Sequence edits in a minibinder against a CYTH domain-containing protein

Target, CYTH domain-containing protein: MGTEFEHKLVVRSEEWRAAVTASSSLSQAYLCTKPGMAIRVRLVDDTTGYLTIKGKQVGIGRPEYEYEIPADDARALLAMPADGVAIAKTRHELGGEWSGWIVDEFAGANAGLVMAELEVPAEDTPWEVPVWAGENVTSDHRYTNAELFTHPYAHWSKD

Starting binder: DGDEDSAFFLELLREFLEFLAEHDNEELLVLFAIRFLRLIRQMREQMKEAGVDSPEERAELRERMMKRFEDFLEEAQEELEEAENQ

Co-folded model of the target and the binder:
């Protein structure tokens, strides 16, 4: 559990690909969303499932508890009827000059969306925009995974 | 039997999510969710420790676990009612 401070940017070009050190396939859904609480299921590489509880932000932190579950349980939870569309994406971890960055390539209902994230220890931690990044969308709720679950990128052209 | 155990735990989760949907006390609900995940972890460990048992013995274990879950929900409900009456 810890404080999450995170910058989120769209990706505009391909230079980041040469810096990829690891990739994972992620499928996820939100089982419960309330002000101050969310429960998320995630399946990683079709082999490991997780349930994550995120609590209310208090001061500079937000409680987060993660519990590993069998992959078959995660698949069953992802297949349940829900008020959203399960999110599918490939997460790339970067190294070298961009160590600490991840790039998510979305698929399915969010295909075409490519986003970068940088988690920092504090809100005022210095950072620089990578050459391959575009607009900073940290404050744009449409780009949150919770919002993408109920209003996928594929639907944005009809807004 | 593995499929039956998975179905059992998924049903417990489904019932717990329904419980969460009926209430609004965010601080208590987060605490209950954490306690629920710990309870499920303990139950899965018990299933592993039981080993390969007869279908009848595993069903009896799941019935005892269901009772523990029902008691958990009853206690959570009482805590919510107490907090709402403050």
């Amino acid at each position: 559990m810890g404080t999450e401070f995170e910058h989120k940017l769209v990706v505009r070009s391909e230079e980041w690909r040469a810096a990829v050190t690891a990739s994972s396939s992620l499928s996820q859904a939100y089982l419960c969303t309330k002000p101050g609480m969310a429960i998320r299921v995630r399946l990683v590489d079709d082999t490991t499932g997780y349930l994550t509880i995120k609590g209310k932000q208090v001061g500079i932190g937000r409680p987060e508890y993660e519990y590993e579950i069998p992959a078959d349980d995660a698949r069953a939870l992802l297949a349940m009827p829900a008020d959203g569309v399960a999110i599918a994406k490939t997460r790339h971890e970067l190294g070298g000059e961009w160590s600490g960055w991840i790039v998510d390539e979305f698929a399915g209902a969010n295909a075409g969306l490519v986003m970068a994230e940088l988690e920092v220890p504090a809100e005022d931690t210095p950072w620089e925009v990578p050459v391959w990044a575009g607009e900073n969308v940290t404050s744009d709720h449409r780009y949150t995974n919770a919002e993408l679950f109920t209003h996928p990128y594929a639907h944005w052209s009809k807004d | 039997d593995g499929d039956e155990d998975s179905a059992f735990f998924l049903e417990l989760l489904r019932e717990f999510l329904e419980f969460l949907a009926e209430h609004d006390n965010e601080e208590l609900l987060v605490l209950f969710a954490i306690r629920f995940l710990r309870l499920i972890r303990q139950m899965r460990e018990q299933m592993k420790e039981a080993g390969v048992d007869s279908p009848e013995e595993r069903a009896e274990l799941r019935e005892r676990m269901m009772k523990r879950f029902e008691d958990f929900l009853e206690e959570a409900q009482e805590e919510l009612e107490e907090a709402e009456n403050q």

All structures and outcomes described here were predicted computationally and have not been verified by measurement.

1. In binder helix 1, glutamate 11 was changed to leucine and leucine 13 to methionine. Glu11 had no stable contact, while Leu13 touched target Leu77. With these edits in place, predicted binding rose, and the variant became the parent. Met13 reached target Leu31, Leu51 and Leu77, and binder Leu10 gained target Ala76 and Met80. Because Leu11 made no stable contact, the fit of flexible methionine into this hydrophobic patch was the likelier cause.

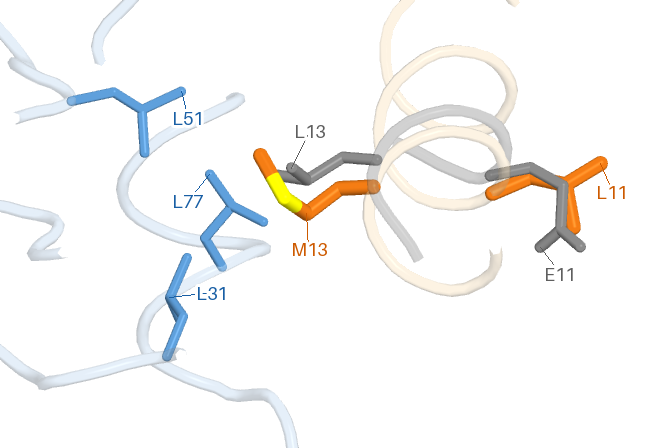
Leucine 13 to methionine and glutamate 11 to leucine (old side chains gray, new orange), with target Leu31, Leu51 and Leu77 (blue). Only one of the repeated predictions is pictured each time, with dashes for its possible hydrogen bonds; a bond that most other predictions lack is treated as absent in the text.

2. Phenylalanine 9 (helix 1) was changed to tryptophan and glutamate 26 (helix 2) to alanine. Phe9 lacked a consistent partner, and Glu26 rested against target Pro35. So edited, the binder was predicted to bind about as strongly, and the parent was retained. Trp9 grazed target Asp73 and Ala26 met target Gly36. Added packing elsewhere may have offset the loss of binder Ser6's hydrogen bond to Asp73.

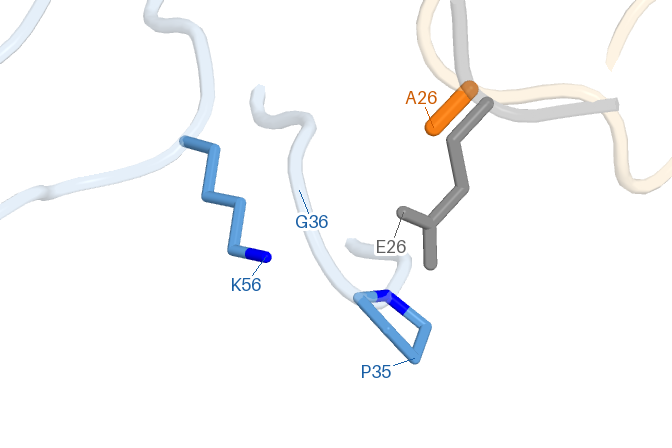
Glutamate 26 to alanine, with target Pro35, Gly36 and Lys56.

3. Leucine 17 (helix 1) was changed to proline, histidine 23 (loop) to tyrosine and leucine 37 (helix 2) to alanine. On the target, Leu17 touched Leu31, His23 made a backbone hydrogen bond to Lys34, and Leu37 covered Leu51, Ile53 and Tyr65. The edits were flagged for a large predicted affinity loss and discarded. Pro17 and Tyr23 kept those contacts, but Ala37 touched only target Tyr67. Alanine probably left a cavity, and proline may have distorted its helix.

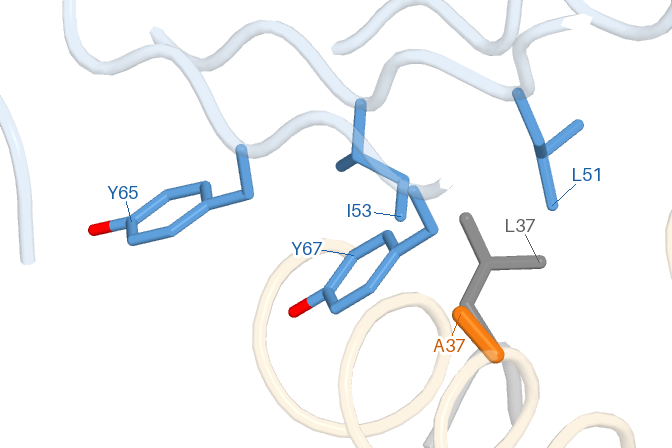
Leucine 37 to alanine, with target Leu51, Ile53, Tyr65 and Tyr67.

4. Aspartate 1 was changed to serine and valine 30 (helix 2) to leucine. The terminal Asp1 had no lasting contact, whereas Val30 touched target Met37 and Gly55. The modelled effect on binding was favorable, and both edits entered the parent. Ser1 stayed unengaged, Leu30 lay against Met37, and binder Leu37 gained target Tyr67. These contacts did not clearly explain the gain.

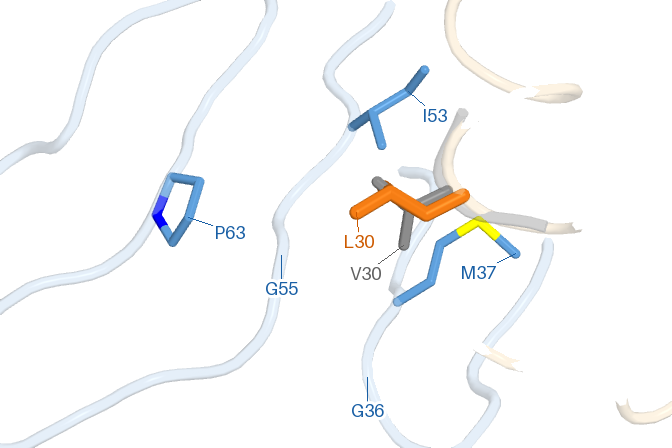
Valine 30 to leucine, with target Met37, Ile53 and Gly55.

5. Leucine 17 was changed to phenylalanine and arginine 41 (helix 2) to tryptophan. The original residues touched target Leu31 and Tyr67, respectively. In the model, the edits appeared to leave the binder far worse at binding, and the parent stood. Both contacts survived and Phe17 added target Ile39, but binder Met13 lost Leu31 and binder Arg44 lost target Ile69. The bulky rings may have displaced their neighbors.

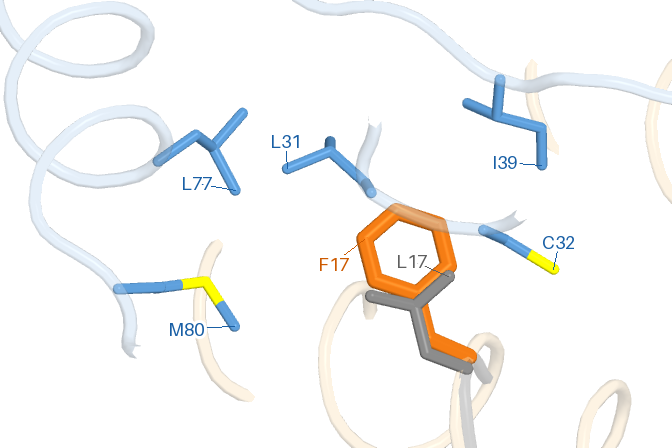
Leucine 17 to phenylalanine, with target Leu31, Cys32 and Ile39.

6. Leucine 10 was changed to lysine and arginine 14 to alanine in helix 1, and alanine 33 to leucine in helix 2. On the target, Leu10 contacted Ala76, Leu77 and Met80, Arg14 brushed Met80, and Ala33 faced Ile53. Predicted binding strength seemed far lower than for the parent, which was kept. The variant could not be placed reliably, so its contacts were unknown. A charge in a hydrophobic patch and crowding at position 33 were plausible causes.

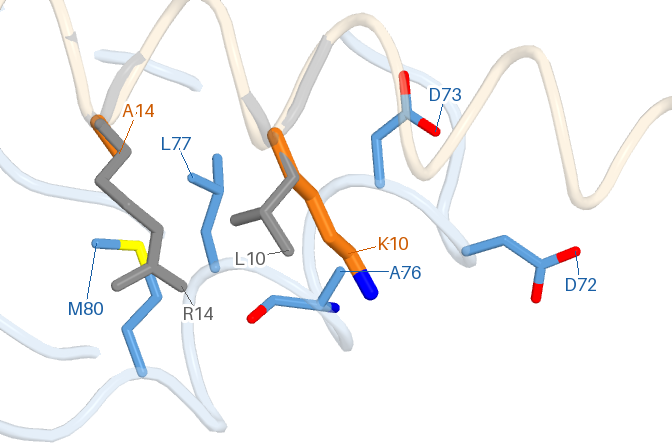
Leucine 10 to lysine and arginine 14 to alanine, overlaid on the parent's pose, with target Ala76, Leu77 and Met80.

7. Leucine 17 was changed to glutamate and arginine 44 (helix 2) to asparagine. Leu17 touched target Leu31; Arg44 lay along target Ile69 and Pro70 and formed a salt bridge with Asp73. With these edits in place, computed binding fell sharply, and neither was kept. Both new residues only skimmed those partners. Glutamate probably suited its nonpolar neighbor poorly, while short, neutral asparagine could not preserve the salt bridge.

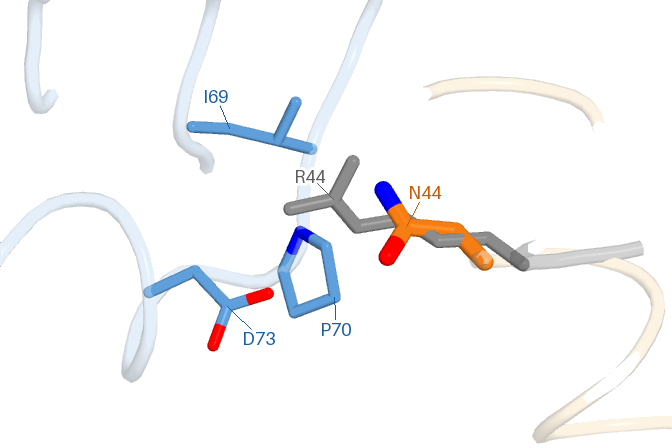
Arginine 44 to asparagine, with target Ile69, Pro70 and Asp73.

8. In helix 1, arginine 14 was changed to methionine and leucine 20 to tryptophan. Arg14 grazed target Met80, while Leu20 touched target Met37 and made a backbone hydrogen bond to Lys34. So edited, the binder was expected to bind much less strongly and was set aside. Met14 settled against Met80, and Trp20 spread over target Cys32, Lys34, Met37 and Ile39. However, the hydrogen bond disappeared, as did packing elsewhere, suggesting that tryptophan had shifted the binder.

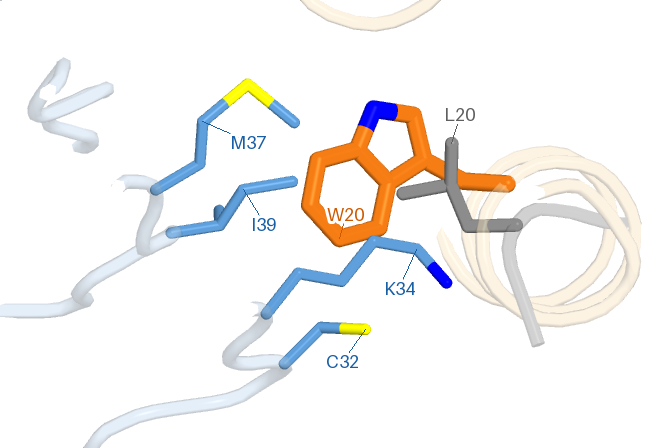
Leucine 20 to tryptophan, with target Cys32, Lys34, Met37 and Ile39.

9. In helix 2, leucine 29 was changed to phenylalanine and leucine 30 to threonine. The leucines contacted target Lys34 and Met37, respectively. The pair was flagged for a predicted affinity loss and dropped. Phe29 retained Lys34, but Thr30 made only glancing contacts, and binder His23 lost its hydrogen bond to Lys34. Small, polar threonine may have covered Met37 poorly.

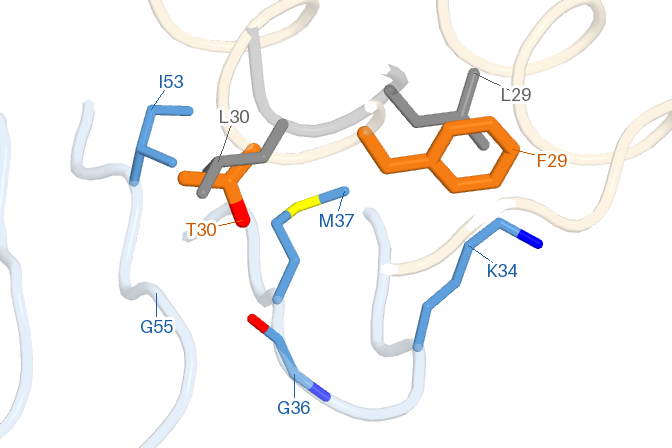
Leucine 30 to threonine and leucine 29 to phenylalanine, with target Lys34, Met37 and Ile53.

10. Arginine 14 was changed to leucine, leucine 30 to methionine and alanine 33 to valine. Their respective target partners had been Met80 (marginally), Met37 and Ile53. The predicted effect on binding was strongly detrimental, leaving the parent unchanged. Leu14 engaged Met80, Met30 added target Ile53 and Tyr65, and Val33 added target Met37 and Ile39. Yet binder Met13 lost target Leu31 and Leu51, and binder Leu20 lost Met37, so extra bulk on helix 2 may have lifted part of helix 1 away.

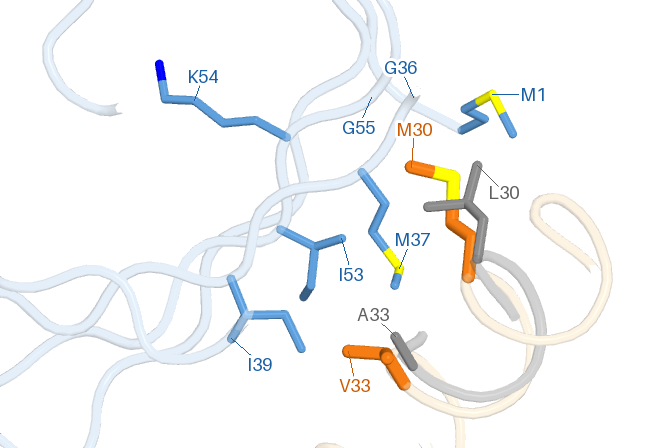
Leucine 30 to methionine and alanine 33 to valine, with target Met37, Ile39 and Ile53.

11. Alanine 33 was changed to asparagine, arginine 41 to lysine and arginine 44 to isoleucine. On the target, Ala33 touched Ile53, Arg41 touched Tyr67, and Arg44 engaged Ile69, Pro70 and Asp73. In the model, the edits appeared to make a much poorer binder, and they were rejected. No dependable binding arrangement emerged. Isoleucine could not form the Asp73 salt bridge, and asparagine was perhaps too large or polar beside Ile53.

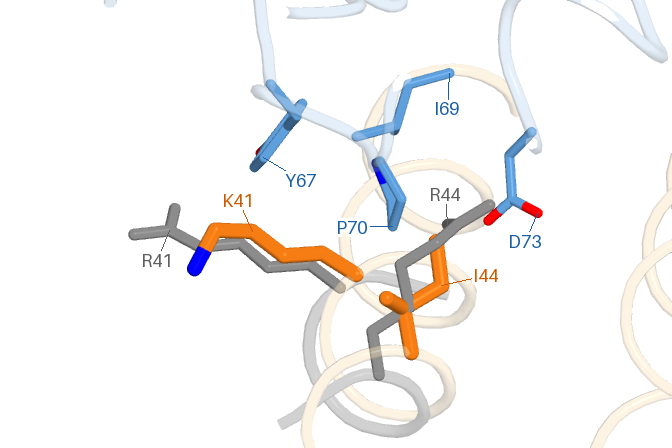
Arginine 44 to isoleucine and arginine 41 to lysine, with target Tyr67, Ile69, Pro70 and Asp73.

12. Phenylalanine 9 was changed to glutamine, methionine 13 to glutamate and leucine 17 to isoleucine. Phe9 brushed target Asp73, Met13 spanned target Leu31, Leu51 and Leu77, and Leu17 shared Leu31. Computed binding strength seemed far below that of the parent, which remained in place. The variant's position on the target was uncertain. Burying Glu13 among leucines would probably have been costly, although that edit was not tested alone.

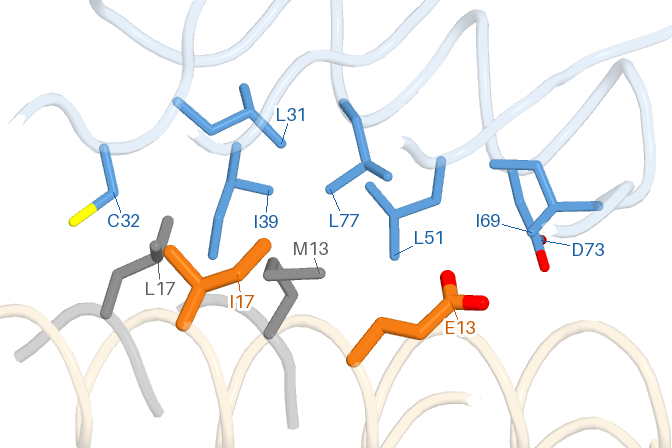
Methionine 13 to glutamate and leucine 17 to isoleucine, with target Leu31, Leu51 and Leu77.

13. Leucine 29 and leucine 30, which touched target Lys34 and Met37, were each changed to isoleucine. With both edits in place, predicted binding fell, and the parent was retained. Ile29 added Met37 and Ile30 added target Ile53, while binder Leu20 lost Met37. Branching close to the backbone, which helices tend to disfavor, may have disturbed the local fit.

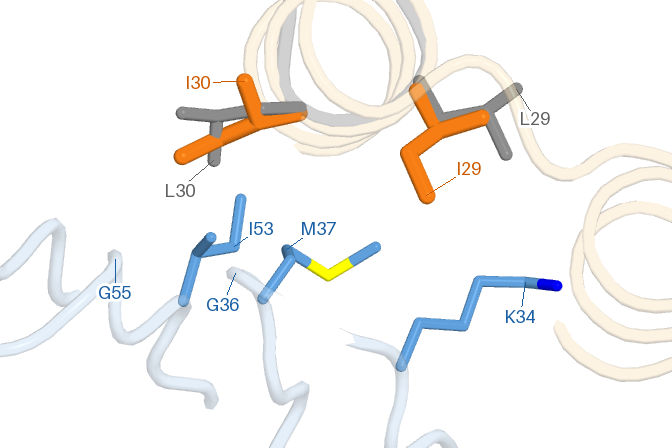
Leucines 29 and 30 to isoleucine, with target Lys34, Met37 and Ile53.

14. Serine 6 (helix 1) was changed to valine, isoleucine 40 (helix 2) to tyrosine and arginine 41 to valine. Ser6 hydrogen-bonded to target Asp73, Ile40 had no persistent contact, and Arg41 touched target Tyr67. So edited, the binder was predicted to bind more strongly, and it became the parent. Tyr40 reached target Leu51 and Ile69 and hydrogen-bonded to Asp73. Val6 met target Asp72, and Val41 kept Tyr67, now joined by binder Arg38. Tyrosine's nonpolar ring and polar tip plausibly suited this mixed surface, although its contribution was not isolated.

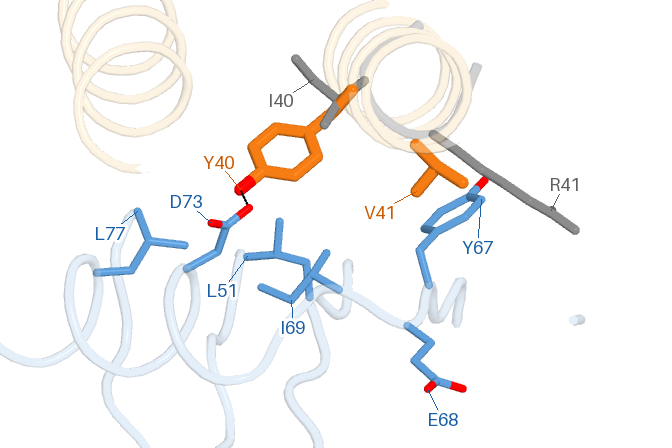
Isoleucine 40 to tyrosine and arginine 41 to valine, with target Leu51, Tyr67, Ile69 and Asp73.

15. Methionine 13 was changed to isoleucine and arginine 44 to tyrosine. Met13 contacted target Leu31, Leu51 and Leu77, while Arg44 touched target Pro70 and paired with Asp73. The modelled effect on binding was detrimental, and the edits were not adopted. Ile13 retained only Leu77 and Tyr44 only Pro70. Shorter reach and the missing salt bridge could each have contributed.

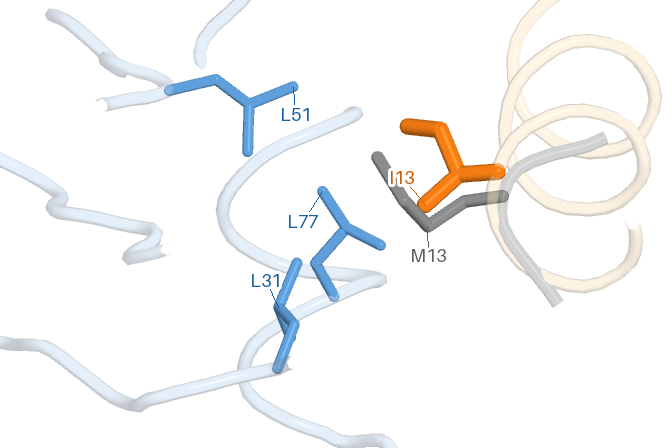
Methionine 13 to isoleucine, with target Leu31, Leu51 and Leu77.

The best design was variant 14, which also carried the edits of variants 1 and 4 and was predicted to bind far better than the starting binder.

Final binder: SGDEDVAFFLLLMREFLEFLAEHDNEELLLLFAIRFLRLYVQMREQMKEAGVDSPEERAELRERMMKRFEDFLEEAQEELEEAENQ

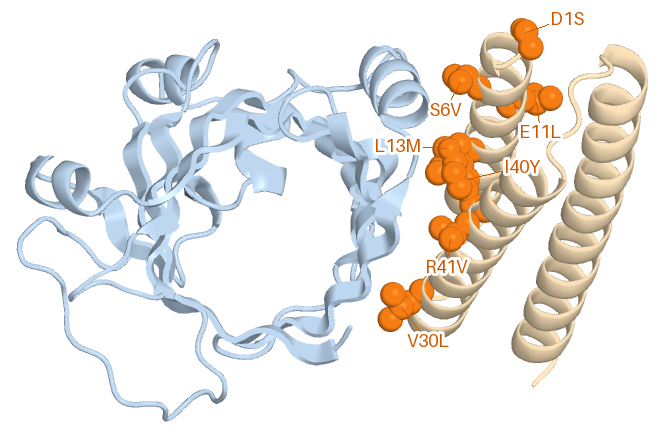
The final complex, with the target pale blue, the binder pale orange and side chains differing from the start as orange spheres.

Overall, the predictions favored a closely fitted hydrophobic interface supported by polar contacts, although grouped edits left individual preferences as inferences. Binder helix 1 did best with Leu10, flexible Met13 and Leu17 over target Leu31, Leu51, Leu77 and Met80, and Leu20 against target Met37. Helix 2 did best with Leu30 on Met37, small Ala33 on target Ile53, and Leu37 across target Leu51, Ile53 and Tyr67; valine sufficed at position 41. Target Asp73 was best served by a hydrogen-bonding aromatic at binder position 40 and arginine at 44, while target Lys34 was held by backbone hydrogen bonds with binder Leu20 and His23 and a salt bridge with binder Asp24. The predictions argued against charges at binder positions 10, 13 and 17, proline within helix 1, large rings at 17, 20 and 41, branching near the backbone at 30, enlarging Ala33, shrinking Leu37 and replacing Arg44. Added local contacts generally did not help when established ones were lost.